Client: The target is the Mur ligase middle domain-containing protein from Clostridium.

Target sequence: MKNLTIISGIEEEKLKTYILEALDILEIHYKFLFLDELTEYSKLDYIILNSNKKLKFSNLKCNYCFINMDNNYKENLNIYGNIITYGFGNKNTVTLSSVEDNNLGFVYCLQRYLDLKEDYILEPQEIPIHFQYINDIHLYSLMVSVTIALIEGLKAEDIEKKLFKKVLFLS

Starting minibinder: MRRLAAFDSKDDFAEAVNESLRESGTSSFDDDDAPYYRLSLRRSEDGNSHIISAYIGDDVFVLTL

The predicted pose of the binder on its target:
């Protein structure tokens, strides 16, 4: 079971809902922690930093920190952990390509090696996803959730199968 | 002594961070003596800018927005 939290000053509830629903579809076992449940000694598996938000703590620890590069950050914060940049920029660790106008599919892109525990290495790869989405928050949630699934050991073809034609019914 | 690289482009920052993380190899983060990776968010001293800093080994990548 992997612990995760979300730091977002915008669309927090939607982002949380979409990430957790995607992880459920992908059959990833997780425990979501609210920020007020954290202490100065907490260490999470995943911190998803999506947008600026003021916190009670200025220092957090995790195995992996996702940072949304499309948003701005105004509050002071230090996060100790491996850094995964995501967003629509072409140079992020995680991005999407072939986002179609009809909202029926895209290509998930992992653009660097990720060193995992026990010396496993996750290789750069592209995964065609046939998942119906409605907005950018949906796409951000898939960038994060697919990456977590890969880190947790799912193969690209399993991810494709589990997400295939899952659609607007995620809410 | 840290090596500093400064950026004003999100894409250039992300590219530099990705290349540095690729080159740093296996990263242990489950112990107190693990190599440090730090993401630092702060305001500039004059308050007019927002700064994202990525610390990767001996390198610091600084994005000013």

Consultant: All structures and outcomes here are computed, and none was measured in an experiment.

Client: What happens with isoleucine in place of Leu65, on the binder's fourth strand?

Consultant: It is predicted to be tolerated, ranking about the same. Either side chain only grazes the target's Asn72, so probably little depends on its shape. The starting design remains the current lead.

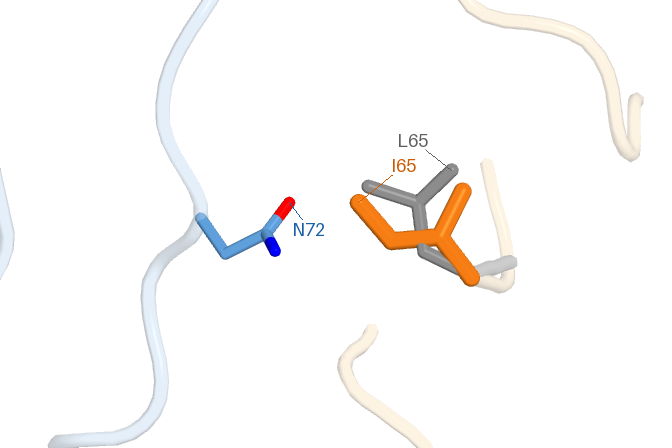
Isoleucine in place of Leu65 near the target's Asn72, with the old side chain gray, the new one orange and target residues blue. These views use one predicted model apiece and draw its polar contacts as dashes; the text follows the consensus of the predictions, so the two can differ.

Client: And isoleucine in place of Glu15, in the first helix?

Consultant: That ranks worse and is dropped. Glu15 lies against the target's Lys91 and forms a salt bridge with it. Isoleucine keeps the contact but cannot pair with the charge, which likely explains the loss.

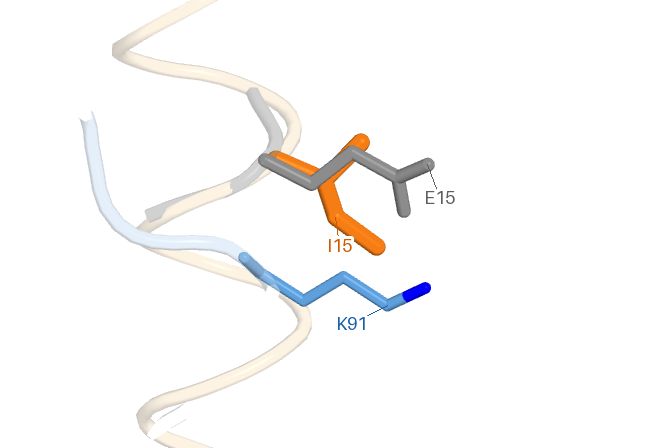
Isoleucine in place of Glu15, with the target's Lys91.

Client: What about valine in place of Leu39, on the second strand?

Consultant: The modelled interface deteriorates, so leucine stays. Both residues make backbone hydrogen bonds with the target's Ile79, but the shorter valine touches the target's Ile83 instead of Ile67. The binder's Ile52 also loses Ile67, suggesting that leucine's reach holds this hydrophobic cluster together.

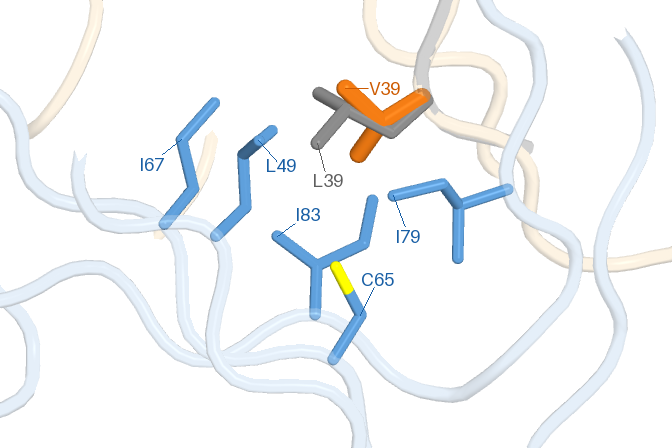
Valine in place of Leu39, with target residues including Ile67, Ile79 and Ile83.

Client: Suppose we combine asparagine in place of Glu15 with phenylalanine in place of Leu39?

Consultant: This design ranks far worse and is discarded. No reliable binding arrangement is predicted, so there are no new contacts to read. Asparagine removes the charge facing the target's Lys91, and phenylalanine may crowd the leucine's site, but their effects cannot be separated.

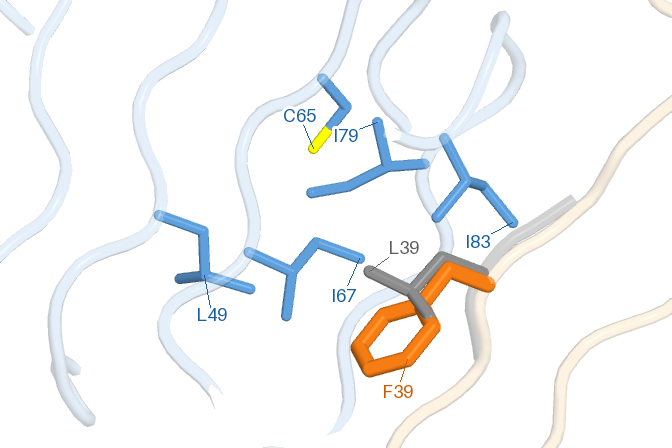
Phenylalanine in place of Leu39, with target residues including Leu49, Ile67 and Ile79.

Client: How does leucine in place of Phe29, in the binder's loop, fare?

Consultant: The ranking is about the same, and the current lead stands. Phe29 rests against the target's Lys43, Asn63, Tyr80 and Gly81, with a backbone hydrogen bond to Lys43. Leucine trades all that for contact with the target's Asn82, so the ring's contacts appear dispensable.

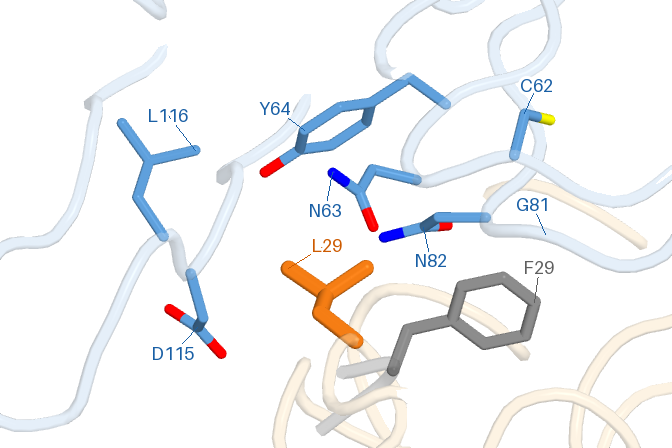
Leucine in place of Phe29, with target residues including Asn63, Gly81 and Asn82.

Client: And tyrosine in place of Leu39?

Consultant: It is predicted to be severely damaging and is not kept. The binder can no longer be placed with confidence. A bulky ring with a polar hydroxyl probably fits poorly where leucine meets the target's Ile67, beside the paired backbones.

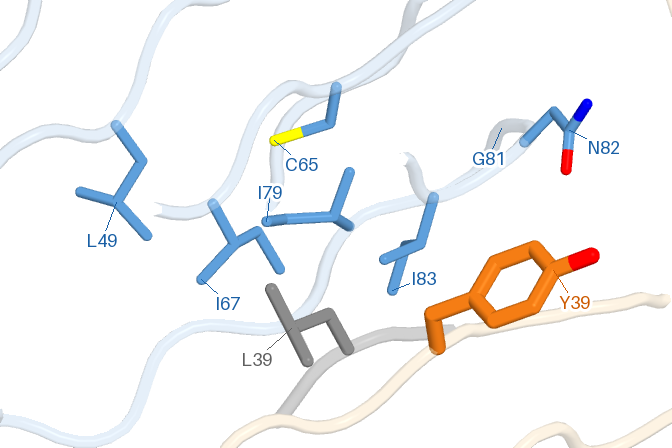
Tyrosine in place of Leu39, with target residues including Ile67, Ile79 and Ile83.

Client: What about tyrosine in place of both Phe29 and Leu39?

Consultant: That ranks far worse, again without a dependable model of the complex, and both changes are dropped. Tyrosine at 39 did this alone, so we learn little about tyrosine at 29 except that it offers no rescue.

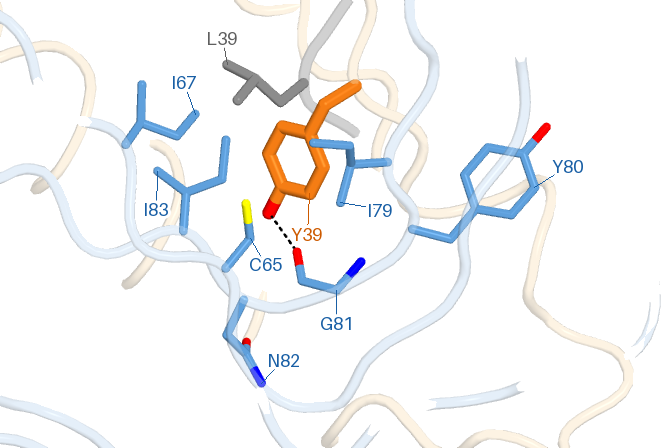
Tyrosine in place of Leu39, with target residues including Ile67, Ile79 and Tyr80.

Client: What does threonine in place of Asn18 do in the first helix?

Consultant: The modelled interface deteriorates, and asparagine stays. Its amide hydrogen-bonds to the target's Thr93 and to the backbone of the target's Lys91. Threonine keeps the Thr93 bond and the contact with the target's Arg112, but loses the backbone bond, plausibly because its short hydroxyl cannot span both partners.

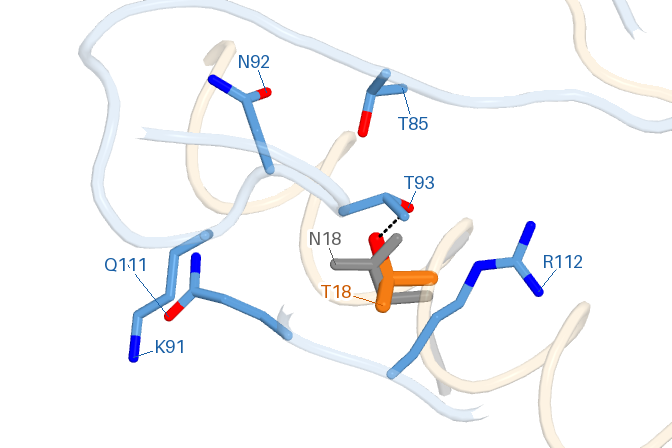
Threonine in place of Asn18, with target residues including Lys91, Thr93 and Arg112.

Client: And arginine in place of Ser27, in the loop?

Consultant: It ranks better and becomes the current lead. Local contacts don't explain why: serine only brushes the target's Asn82 and Asp115, and arginine finds no lasting partner. Elsewhere, the binder's Pro35 gains contact with the target's Tyr80, and the binder's Arg38 hydrogen-bonds to the target's Asn78, so the benefit may be indirect.

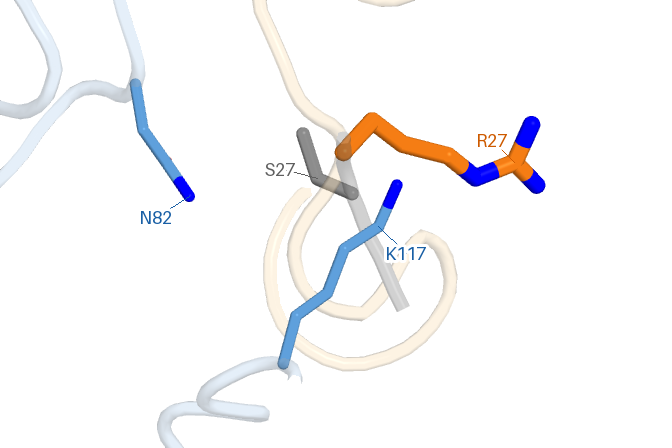
Arginine in place of Ser27, with the target's Asn82 and Lys117.

Client: How about arginine in place of Tyr37 with isoleucine in place of Leu41, both on the second strand?

Consultant: The pair is predicted to be very damaging and is set aside. The backbone pairing survives, but Arg37 gives up tyrosine's packing against the target's Gly81, and Ile41 loses leucine's packing against the target's Leu49 and Leu77. This design alone cannot apportion the cost.

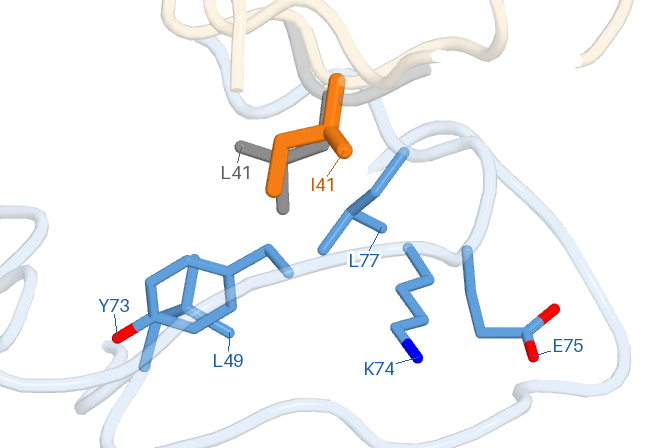
Isoleucine in place of Leu41, with target residues including Leu49, Tyr73 and Leu77.

Client: What of asparagine in place of Phe29 plus arginine in place of Leu65?

Consultant: The modelled interface is essentially unchanged, and neither is carried forward. In the current lead, Phe29 already lacks a consistent target contact, and asparagine adds none. Arg65, like leucine, just skims the target's Asn72.

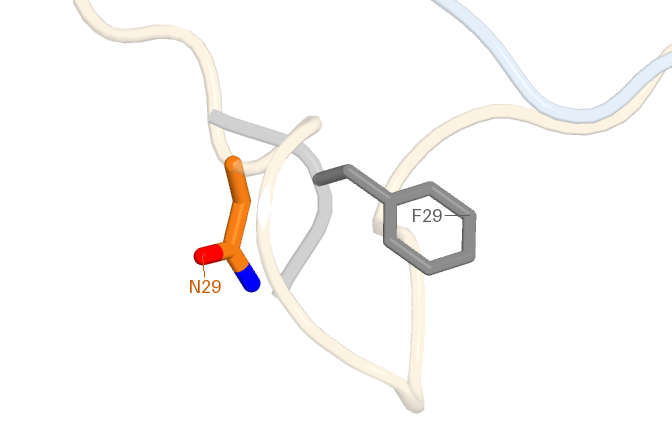
Asparagine in place of Phe29, with the old binder laid onto the new pose and no target residue close enough to draw.

Client: And arginine in place of Tyr37 by itself?

Consultant: It ranks worse, so tyrosine stays. Arginine adds a hydrogen bond to the target's Asn82, but its side chain no longer covers the target's Gly81, and the binder's Arg38 loses its bond to the target's Asn78. A flat ring probably suits the surface over a glycine better than a flexible, charged chain.

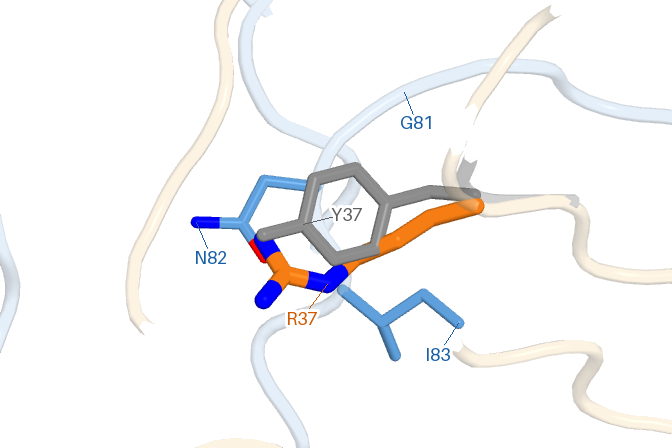
Arginine in place of Tyr37, with the target's Gly81, Asn82 and Ile83.

Client: Then isoleucine in place of Leu41 by itself?

Consultant: This is predicted to be damaging and is not kept. Leucine nestles among the target's Leu49, Tyr73 and Leu77, while isoleucine's side chain holds only Tyr73, and the binder's Ile52 loses the target's Ile67. Branching next to the backbone seems to fill this pocket less well. Each change in the 37 and 41 pair therefore carries its own cost.

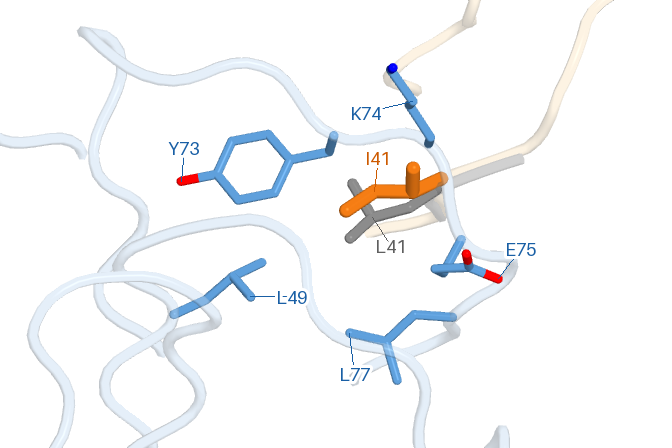
Isoleucine in place of Leu41, beside the target's Leu49, Tyr73 and Leu77.

Client: What about glutamate in place of Arg22, in the first helix, with alanine in place of Thr26, in the loop?

Consultant: The modelled interface improves, and this becomes the current lead. Arg22 was just within reach of the target's Arg112, whereas Glu22 settles against the target's Tyr113 and may relieve repulsion between like charges. Alanine has lighter contact with the target's Asp115 than threonine did, and the binder's Leu39 gains the target's Ile83. Neither change can be credited alone.

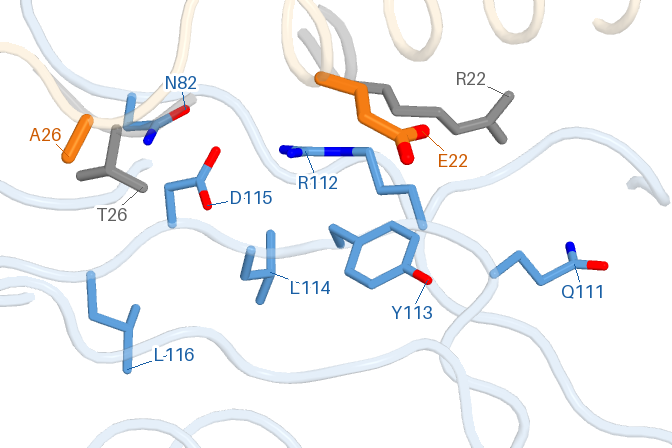
Glutamate in place of Arg22 and alanine in place of Thr26, with target residues including Arg112, Tyr113 and Asp115.

Client: What does asparagine in place of Phe29 do on its own here?

Consultant: It is predicted to be advantageous and joins the current lead. The contacts say little, since phenylalanine grazes the target's Lys43 and asparagine grazes the target's Tyr80 and Gly81. A polar residue may suit this loosely engaged loop, although the same change brought no gain alongside Arg65 in an earlier background.

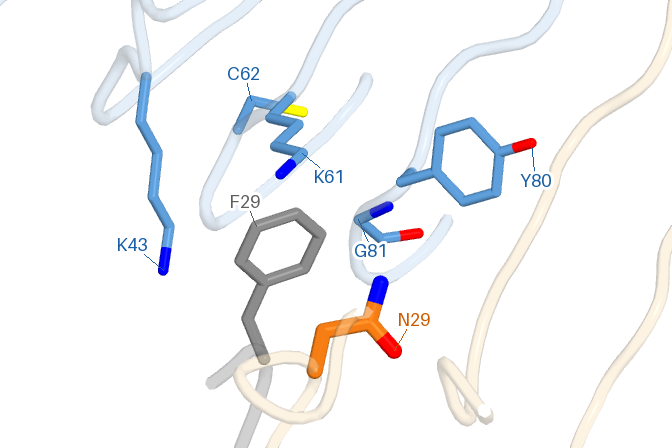
Asparagine in place of Phe29, with target residues including Lys43, Tyr80 and Gly81.

Client: And glutamine in place of Asp32, in the same loop?

Consultant: It ranks about the same, so aspartate stays. The salt bridge to the target's Lys61 fades to a glancing contact at no evident cost, perhaps because a charge pair on a flexible loop contributes little.

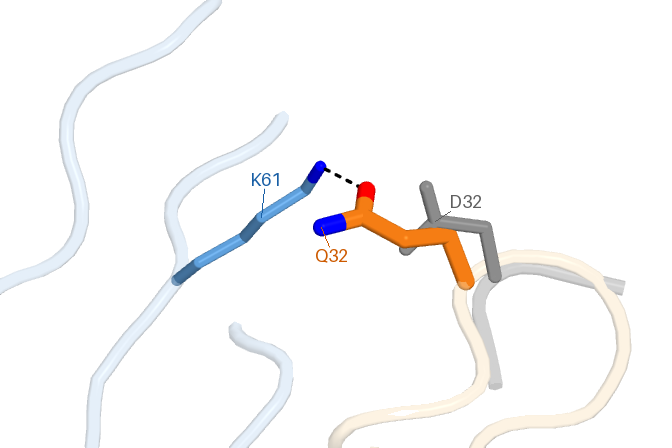
Glutamine in place of Asp32, with the target's Lys61.

Client: How does glutamate in place of Asp11 fare in the first helix?

Consultant: It is predicted to be tolerated, leaving the current lead as it is. Both acids lie against the target's Lys91, and the extra length brings no new interaction.

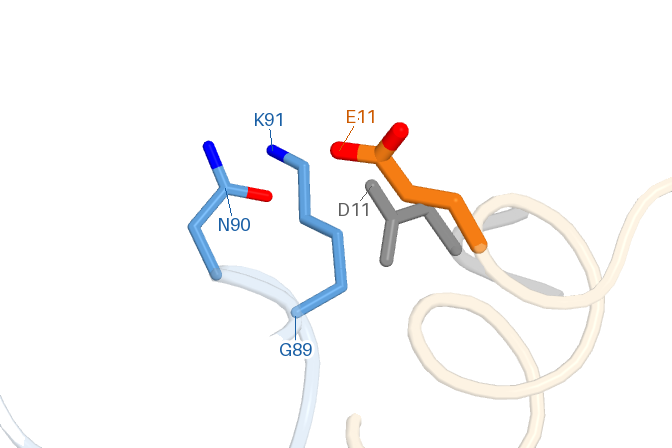
Glutamate in place of Asp11, with the target's Gly89, Asn90 and Lys91.

Client: Suppose isoleucine in place of Leu41 comes with glutamine in place of His50, on the third strand?

Consultant: The ranking holds about level, and the pair is not adopted. Ile41 again loses packing against the target's Leu49 and Leu77. His50 leaned on the target's Lys74, whereas glutamine hydrogen-bonds to the target's Asn72 and Tyr73 backbone. Those bonds may offset the poorer packing, but glutamine is not tested alone.

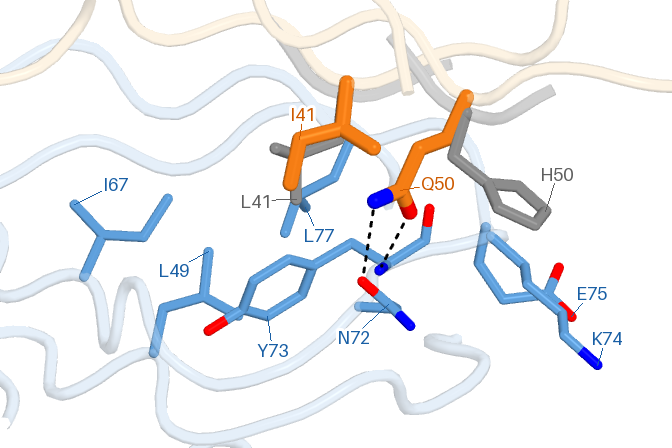
Isoleucine in place of Leu41 and glutamine in place of His50, with target residues including Leu49, Asn72, Tyr73 and Leu77.

Client: And arginine in place of Tyr37 with isoleucine in place of Leu41, on the current lead?

Consultant: The modelled interface deteriorates sharply, and both are dropped. As before, their side chains lose the target's Gly81, Leu49 and Leu77, though both backbones pair with the target. The intervening helix and loop changes apparently cannot make up for that packing.

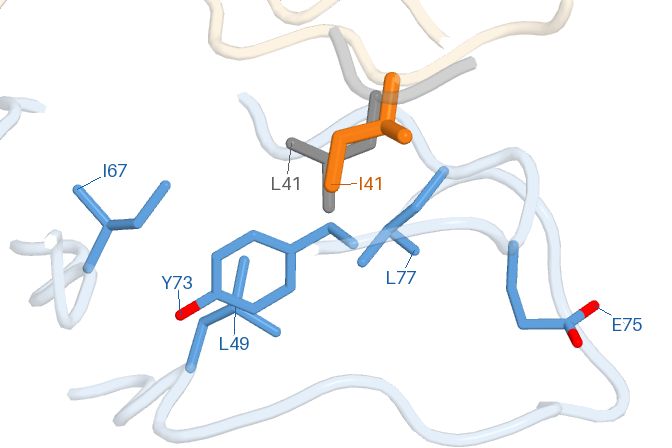
Isoleucine in place of Leu41, with target residues including Leu49, Ile67, Tyr73 and Leu77.

Client: Which design ranks best overall?

Consultant: The one with glutamate in place of Arg22, alanine in place of Thr26, arginine in place of Ser27 and asparagine in place of Phe29. It ranks far better than the start, and its interface is confidently predicted.

Its sequence is: MRRLAAFDSKDDFAEAVNESLEESGARSNDDDDAPYYRLSLRRSEDGNSHIISAYIGDDVFVLTL

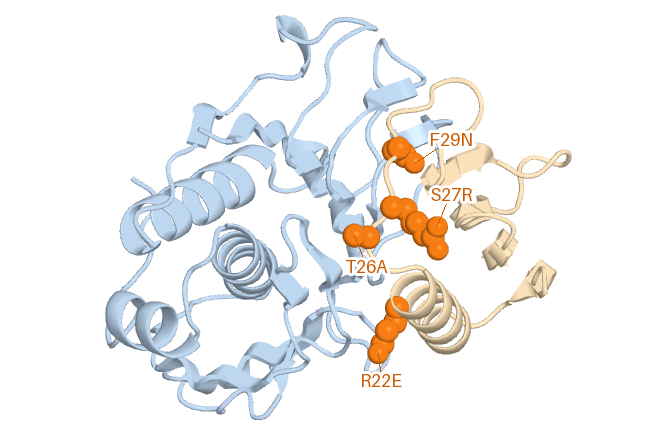
The whole final complex, with the target pale blue, the binder pale orange and side chains that differ from the start as orange spheres.

Client: So what does this target want from a binder?

Consultant: The predictions favor a strand whose backbone pairs with the target's Leu77 and Ile79. On that binder strand, they favor leucine at 39 against the target's Ile67 and Ile83, leucine at 41 among its Leu49, Tyr73 and Leu77, and tyrosine at 37 over its Gly81. They disfavor valine or aromatic rings at 39, arginine at 37, and isoleucine at 41, which held level only alongside Gln50.

On the binder's helix, they favor an acid at 15 for the target's Lys91, and asparagine at 18 to link that residue's backbone with the target's Thr93. Removing that charge or shortening that amide is best avoided. Binder positions 11, 32 and 65 accept the changes tried. The predicted gains lie around the helix end and loop, with Glu22 and Ala26 together, Arg27 and Asn29, while the hydrophobic side chains of the pairing strand stay intact.